Biochemist: How does a small binder cover exposed hydrophobic side chains on helices while satisfying the arginines among them? That is the problem on this bacterial HTH domain-containing protein.

The target is: MEEKEKRQYTNENQQTLIRVVRYLSQDILQPKTLKELTEALNLSRDVAFRTIWNLQDAGWVEEGAYGYRLSPAITTIADRLRQAVADTLKKYLPPDKDTLGQAEKEGVKDAAQN

The starting 76-residue minibinder is: MSEELLEKLLDVIQEMAILEAMSPLISSEDFEEMFEESRSRVRAIVEESGLSPSKKEIVIEIMENFLEDLRRKASQ

Here is the predicted structure of the unmutated complex.
């Protein structure tokens, strides 16, 4: 009973944070405006602004001239993990010839040199 | 494995990596729910993939190891 009530309240706040982060993560190079956030996620302007402000205050989001995006520190870490997972999967399940392996080697090049 | 399968799996891990980085902003209960959703998504993606059973087991093991590493980081 209490968990159900807590879940309803928590879901509204937490769901909004998660939805905004997921939206920004779909195209990490393209900033999104507050208007784009409200329209894409069907949020009120006040909710979107508060959510973005909390993410900015925590350092997860930065504002540029054309909108908001996830902090490069976060997206760099996520991209490195994405590449590590891809390399591991290719090691254990290599393409029969040369399908996905060649397309993904560009990420290894990025990781291999300082 | 196909490019489509690979991209679906990588999208799951990328999303969870981002959510792990923001885990101080969300409750541990919500993070655990998202973690369990991600495990279920990986299994669904793999089960629908057409890989042989032995290859499905390998992919699931790899993906769940990476997801568990993220879960461990989030609980620090």
């Amino acid at each position: 009973m209490e968990e159900k009530e807590k879940r309803q309240y928590t879901n509204e706040n937490q769901q909004t944070l998660i939805r905004v982060v997921r939206y920004l993560s779909q195209d990490i190079l393209q900033p999104k405006t507050l208007k784009e956030l409200t329209e894409a996620l069907n949020l009120s302007r006040d909710v979107a602004f508060r959510t973005i402000w909390n993410l900015q205050d925590a350092g997860w989001v930065e504002e540029g001239a054309y909108g908001y995006r996830l902090s490069p520190a976060i997206t760099t870490i996520a991209d490195r993990l994405r590449q590590a997972v891809a390399d591991t999967l290719k090691k254990y399940l290599p393409p029969d010839k040369d399908t996905l392996g060649q397309a993904e080697k560009e990420g290894v090049k990025d990781a291999a040199q300082n | 494995m196909s490019e489509e399968l690979l991209e679906k799996l990588l999208d799951v891990i990328q999303e969870m990596a981002i959510l792990e980085a923001m885990s101080p902003l969300i409750s541990s209960e919500d993070f655990e729910e998202m973690f369990e959703e991600s495990r279920s998504r990986v299994r669904a993606i793999v089960e629908e993939s057409g890989l042989s059973p032995s290859k499905k087991e390998i992919v699931i093991e790899i993906m769940e190891n990476f997801l568990e590493d993220l879960r461990r980081k989030a609980s620090q």

Structural biologist: Every effect on binding here comes from evaluating a computed structure, with nothing measured experimentally. Binder helix 1 runs across target V85, A78, V21 and W60, pairing acids with target R22 and R82. Helix 2 reaches target I18, and helix 3 follows target L81 to L93.

Biochemist: What does M34L/K55R do?

Structural biologist: It is predicted to bind better, so both mutations stay. In helix 2, L34 keeps methionine's contact with target I18. In helix 3, R55 still rests on target L93 and adds a hydrogen bond to the target's P94 backbone, which may contribute.

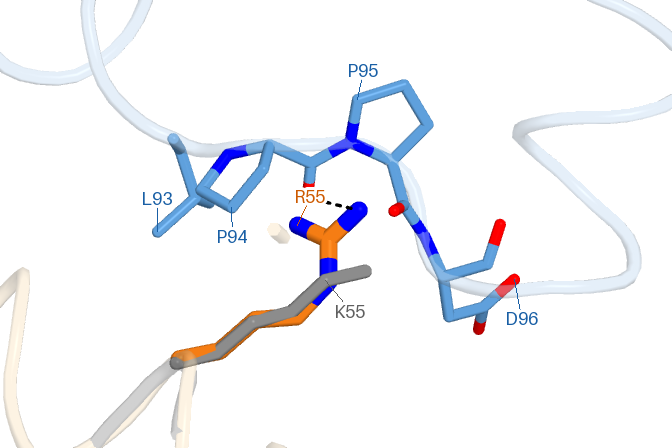
K55R near target L93 and P94, the old binder overlaid on the new pose, with the old side chain gray, the new orange and target residues blue. Each close-up shows one of several predicted models, with close polar atoms joined by dashes; the text goes by what most predictions agree on, which may be fewer bonds.

Biochemist: And L19Q/A21I/I58F on top of that?

Structural biologist: The calculation disfavors it. I21 trades target W60 for I74 and I77, and F58 adds target Y92, but Q19 only grazes target V21 and R22, where leucine packs. Losing that nonpolar cover on helix 1 may outweigh the additions.

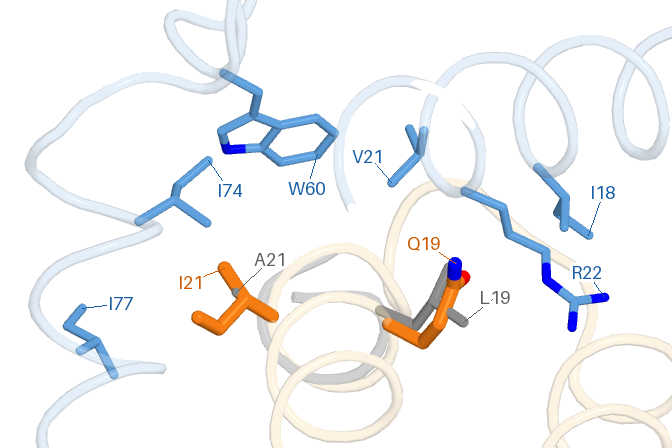
A21I and L19Q beside target V21, R22, W60, I74 and I77.

Biochemist: What about L19F/M22V/V59I?

Structural biologist: Predicted binding is improved, making this the best design so far. F19 spans target I18 as well as V21 and R22, while V22 and I59 keep their predecessors' partners. The broader ring is a plausible cause, though it is not isolated.

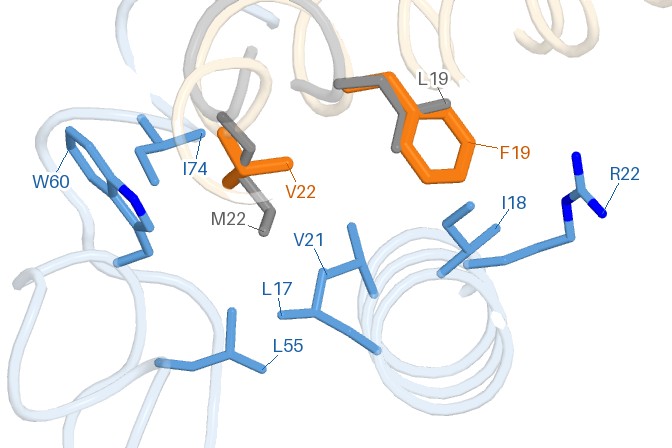
M22V and L19F with target I18, V21, R22 and W60.

Biochemist: How does V22L/L25I/L34M fare?

Structural biologist: It is predicted to bind worse. L22 adds target I74 and M34 stays on target I18. At the end of helix 1, however, I25 keeps only target W60, losing L17 and A58. Branching nearer the backbone may restrict its reach.

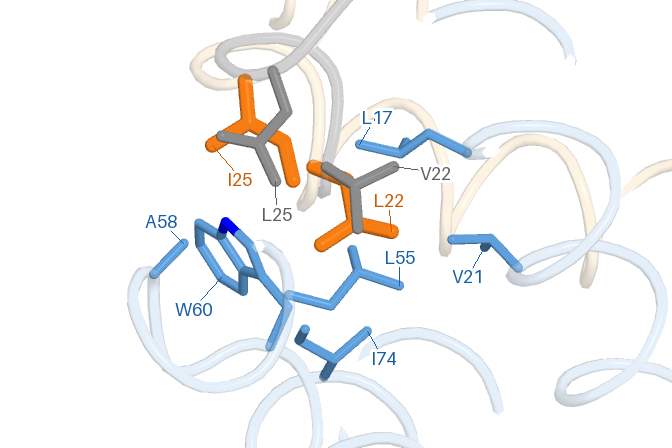
L25I and V22L near target L17, A58, W60 and I74.

Biochemist: And I26L/R55K/I59A?

Structural biologist: Predicted binding is about the same, so the mutant is not kept. A59 gives up target L89 and scarcely reaches L93, which binder K55 still covers. Loop residue L26 adds target L17, and binder L6 and L9 pick up target K90 and L89, perhaps compensating.

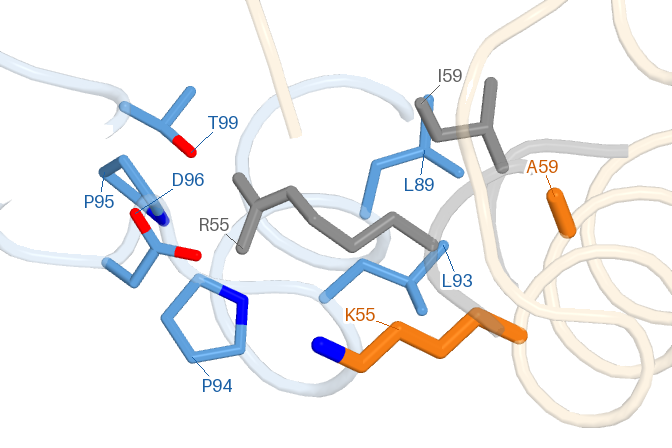
R55K and I59A with target L89, L93 and P94.

Biochemist: What happens with L10Q/I13L/I59L?

Structural biologist: Predicted binding is reduced. In helix 1, Q10 hydrogen-bonds to target R82 but loses leucine's contact with target A86, while L13 and L59 keep the same partners. Burying an amide may cost more than its hydrogen bonds repay.

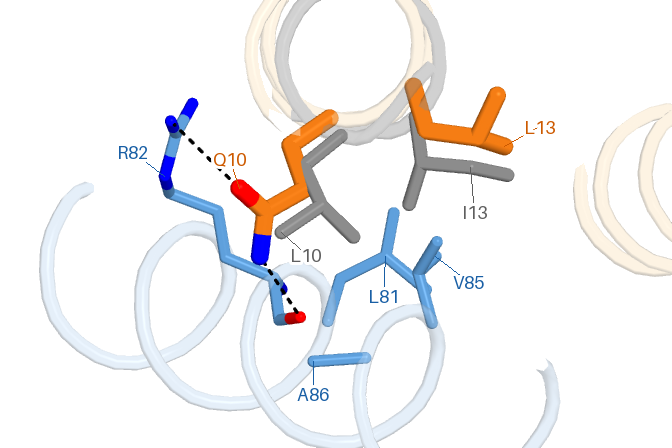
L10Q and I13L beside target L81, R82, V85 and A86.

Biochemist: And L34V/I58V/L70H?

Structural biologist: The calculation strongly disfavors it. V34 still meets target I18, position 58 stays peripheral, and H70 remains on target L81. Binder A17 loses target A78, but the contacts hardly explain so large a drop. Polar histidine may suit that leucine poorly.

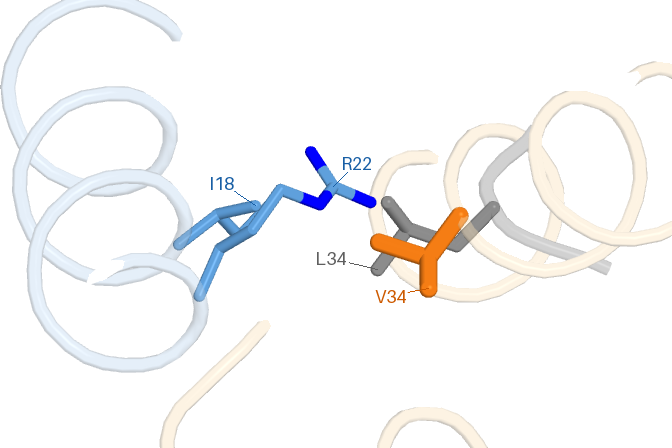
L34V near target I18 and R22.

Biochemist: What about changing charges with D11R/F19E/R55E?

Structural biologist: It is predicted to bind far worse. R11 replaces a salt bridge to target R82 with a like charge. E19 pairs with target R22, but abandons target I18 and V21, and binder E15 loses its own bridge to that arginine. E55 stays on target L93, so the damage probably lies in helix 1.

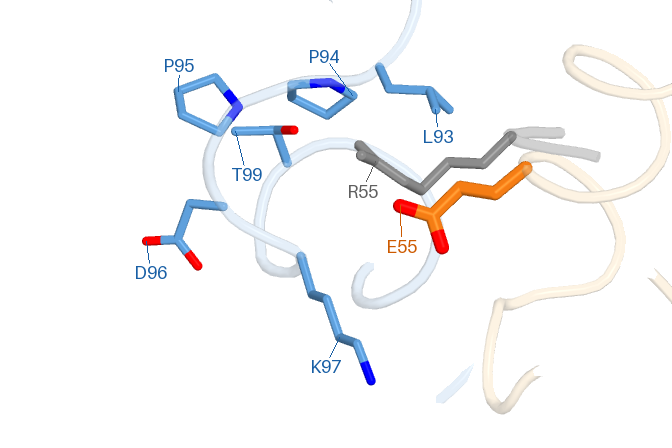
R55E beside target L93, D96 and K97.

Biochemist: How about L6I/S27E/R55L?

Structural biologist: The calculation finds little difference, and the best design so far stands. I6 adds target L93, which L55 also touches. Loop residue E27 swaps a side-chain hydrogen bond with target Q14 for a salt bridge to target R7. Packing lost by binder M1, L25 and I62 may offset the gains.

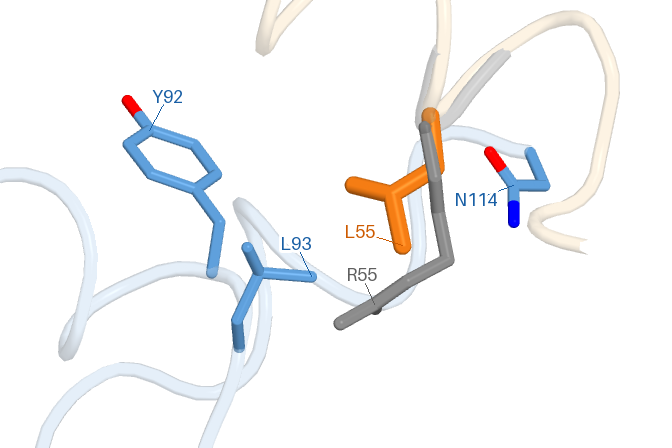
R55L near target Y92 and L93, with the old binder overlaid on the new pose.

Biochemist: And I18L/F19Q/I26R?

Structural biologist: Predicted binding is greatly reduced. L18 retains isoleucine's partners and adds target T75. Q19 hydrogen-bonds to the target's I18 backbone but no longer packs against target R22, and R26 leaves target I18. Polar side chains seem poor cover for this greasy patch.

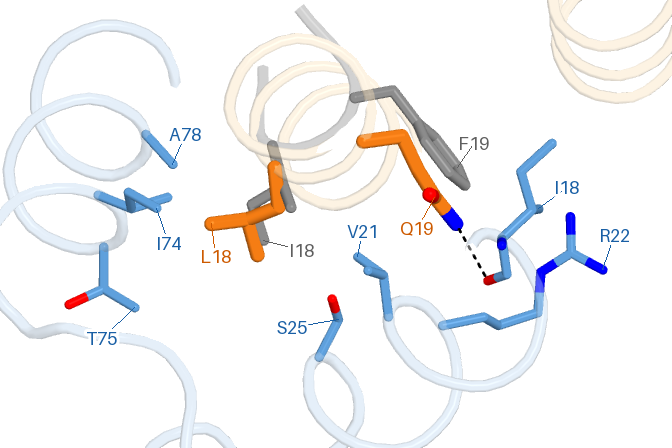
I18L and F19Q with target I18, V21, R22, I74 and T75.

Biochemist: What does L10F/E15Q/S27Y give?

Structural biologist: A mutant predicted to bind worse. F10 keeps leucine's packing partners but loses the backbone hydrogen bond with target R82. Q15 exchanges the salt bridge to target R22 for hydrogen bonds, and Y27 leans on target Q14. Weaker engagement of both arginines could be responsible.

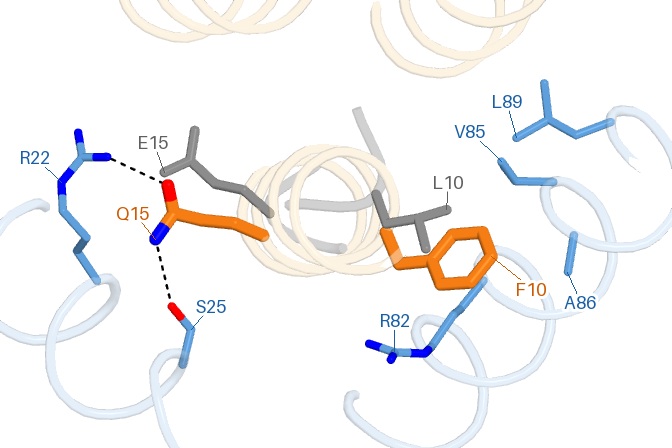
L10F and E15Q near target R22, S25, R82 and V85.

Biochemist: And V22M/L25F/M63F?

Structural biologist: It is heavily disfavored by the calculation. M22 and F25 keep the same neighbors, and F63 in helix 3 adds target L89 to V85. Only binder M1's contact with target L93 disappears, so the contacts leave this largely unexplained. Crowding is one possibility.

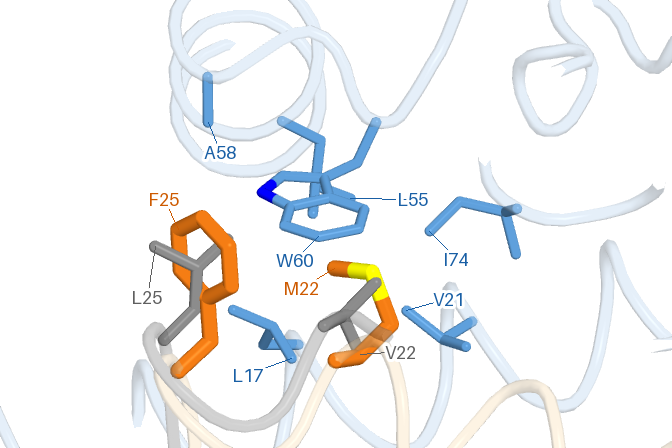
L25F and V22M beside target L17, V21, A58 and W60.

Biochemist: What about I26L/F66K?

Structural biologist: Predicted binding is essentially unchanged, and neither mutation is kept. L26 stays on target I18. In helix 3, K66 retains target V85 but loses L81 and T88. Its aliphatic stem, with new packing from binder L6, L9 and I58, may make up for the ring.

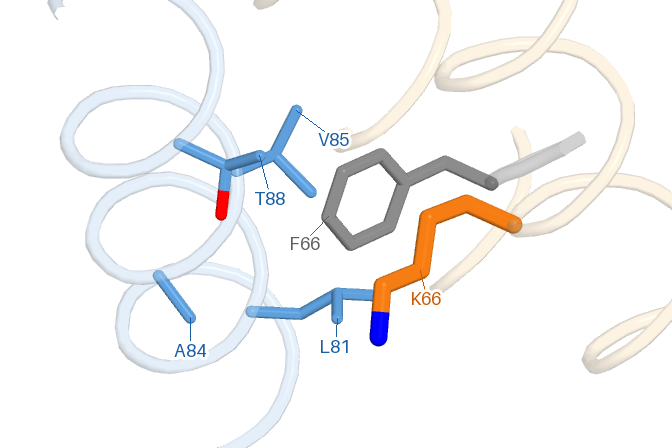
F66K with target L81, A84, V85 and T88.

Biochemist: And L10Y/L25D/F66G?

Structural biologist: That is predicted to bind much worse. Y10 loses target V85 and the backbone hydrogen bond with target R82, and G66 makes no lasting contact. D25 hydrogen-bonds to target W60 instead of packing among target L17, A58 and W60, where a charge is probably costly.

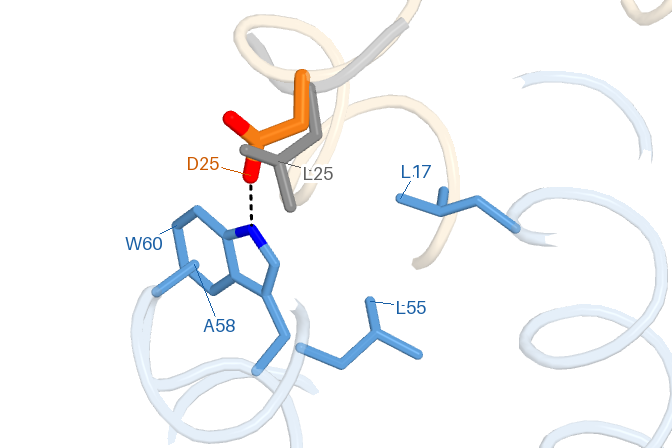
L25D near target L17, L55, A58 and W60.

Biochemist: How does S52K/F66V/L70W do?

Structural biologist: Predicted binding falls sharply. Loop residue K52 merely brushes target D96, V66 keeps only target V85, and W70 stays on target L81. Since lysine at 66 loses the same contacts without a net penalty, I suspect tryptophan's bulk or valine's low helix propensity.

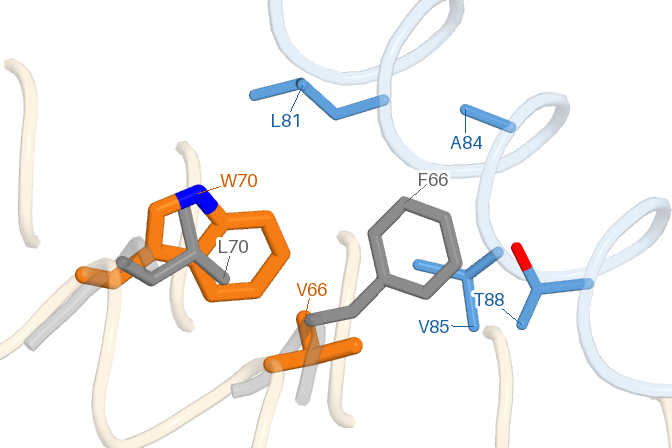
F66V and L70W beside target L81, V85 and T88.

Biochemist: And A21G/L25M/D30S?

Structural biologist: The calculation favors it, and all three mutations stay. M25 keeps target L17 and W60, trades target A58 for N54 and L55, and gains a backbone hydrogen bond with target Q14. G21 loses target I74, and S30 loses a hydrogen bond to target Q15. Flexible methionine may fit better, though the two smaller residues could also help.

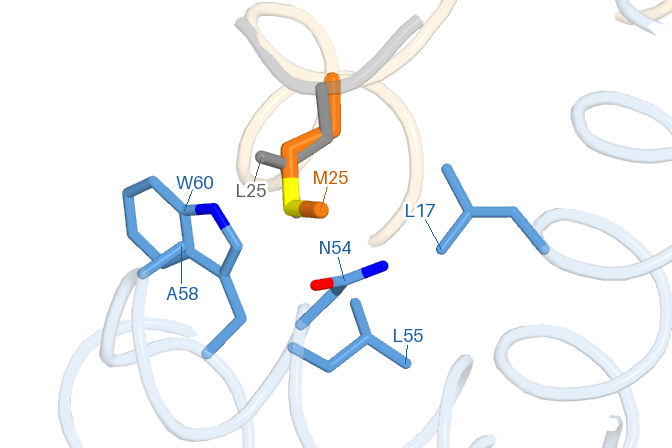
L25M among target L17, N54, L55, A58 and W60.

Biochemist: Which design comes out best overall?

Structural biologist: That one, which is predicted to bind far better than the start. It carries L19F/A21G/M22V/L25M/D30S/M34L/K55R/V59I.

Its sequence is: MSEELLEKLLDVIQEMAIFEGVSPMISSESFEELFEESRSRVRAIVEESGLSPSRKEIIIEIMENFLEDLRRKASQ

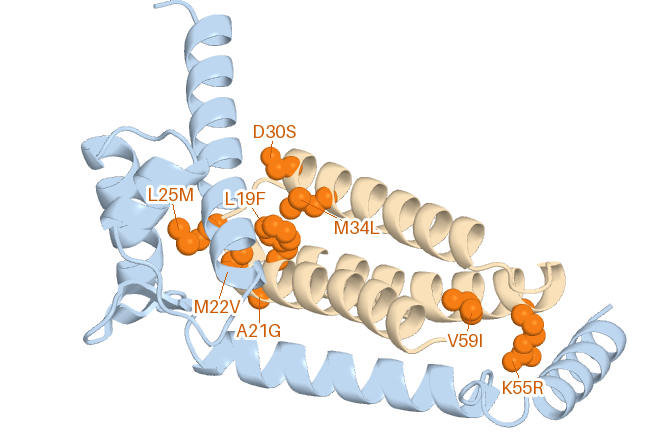
The final complex, with the target pale blue, the binder pale orange and side chains that differ from the start as orange spheres.

Biochemist: So what does this target want from a binder?

Structural biologist: Because the mutations come in groups, each preference is an inference. The predictions favor a nonpolar face on helix 1: leucine at 10 against target V85 and A86, phenylalanine at 19 across target I18 and V21, compact valine at 22, and flexible methionine at 25 beside target L17 and W60. They also favor acids at 11 and 15 to pair with target R82 and R22.

Helix 3 covers target L81 to L93. Its positions 55 and 59 tolerate some variation and 66 accepts lysine, but both mutants replacing binder L70 are strongly disfavored. The predictions argue against polar residues at 10 and 19, aromatic rings at 10, 25 and 70, a charge at 25, and removing the acids that face the target's arginines.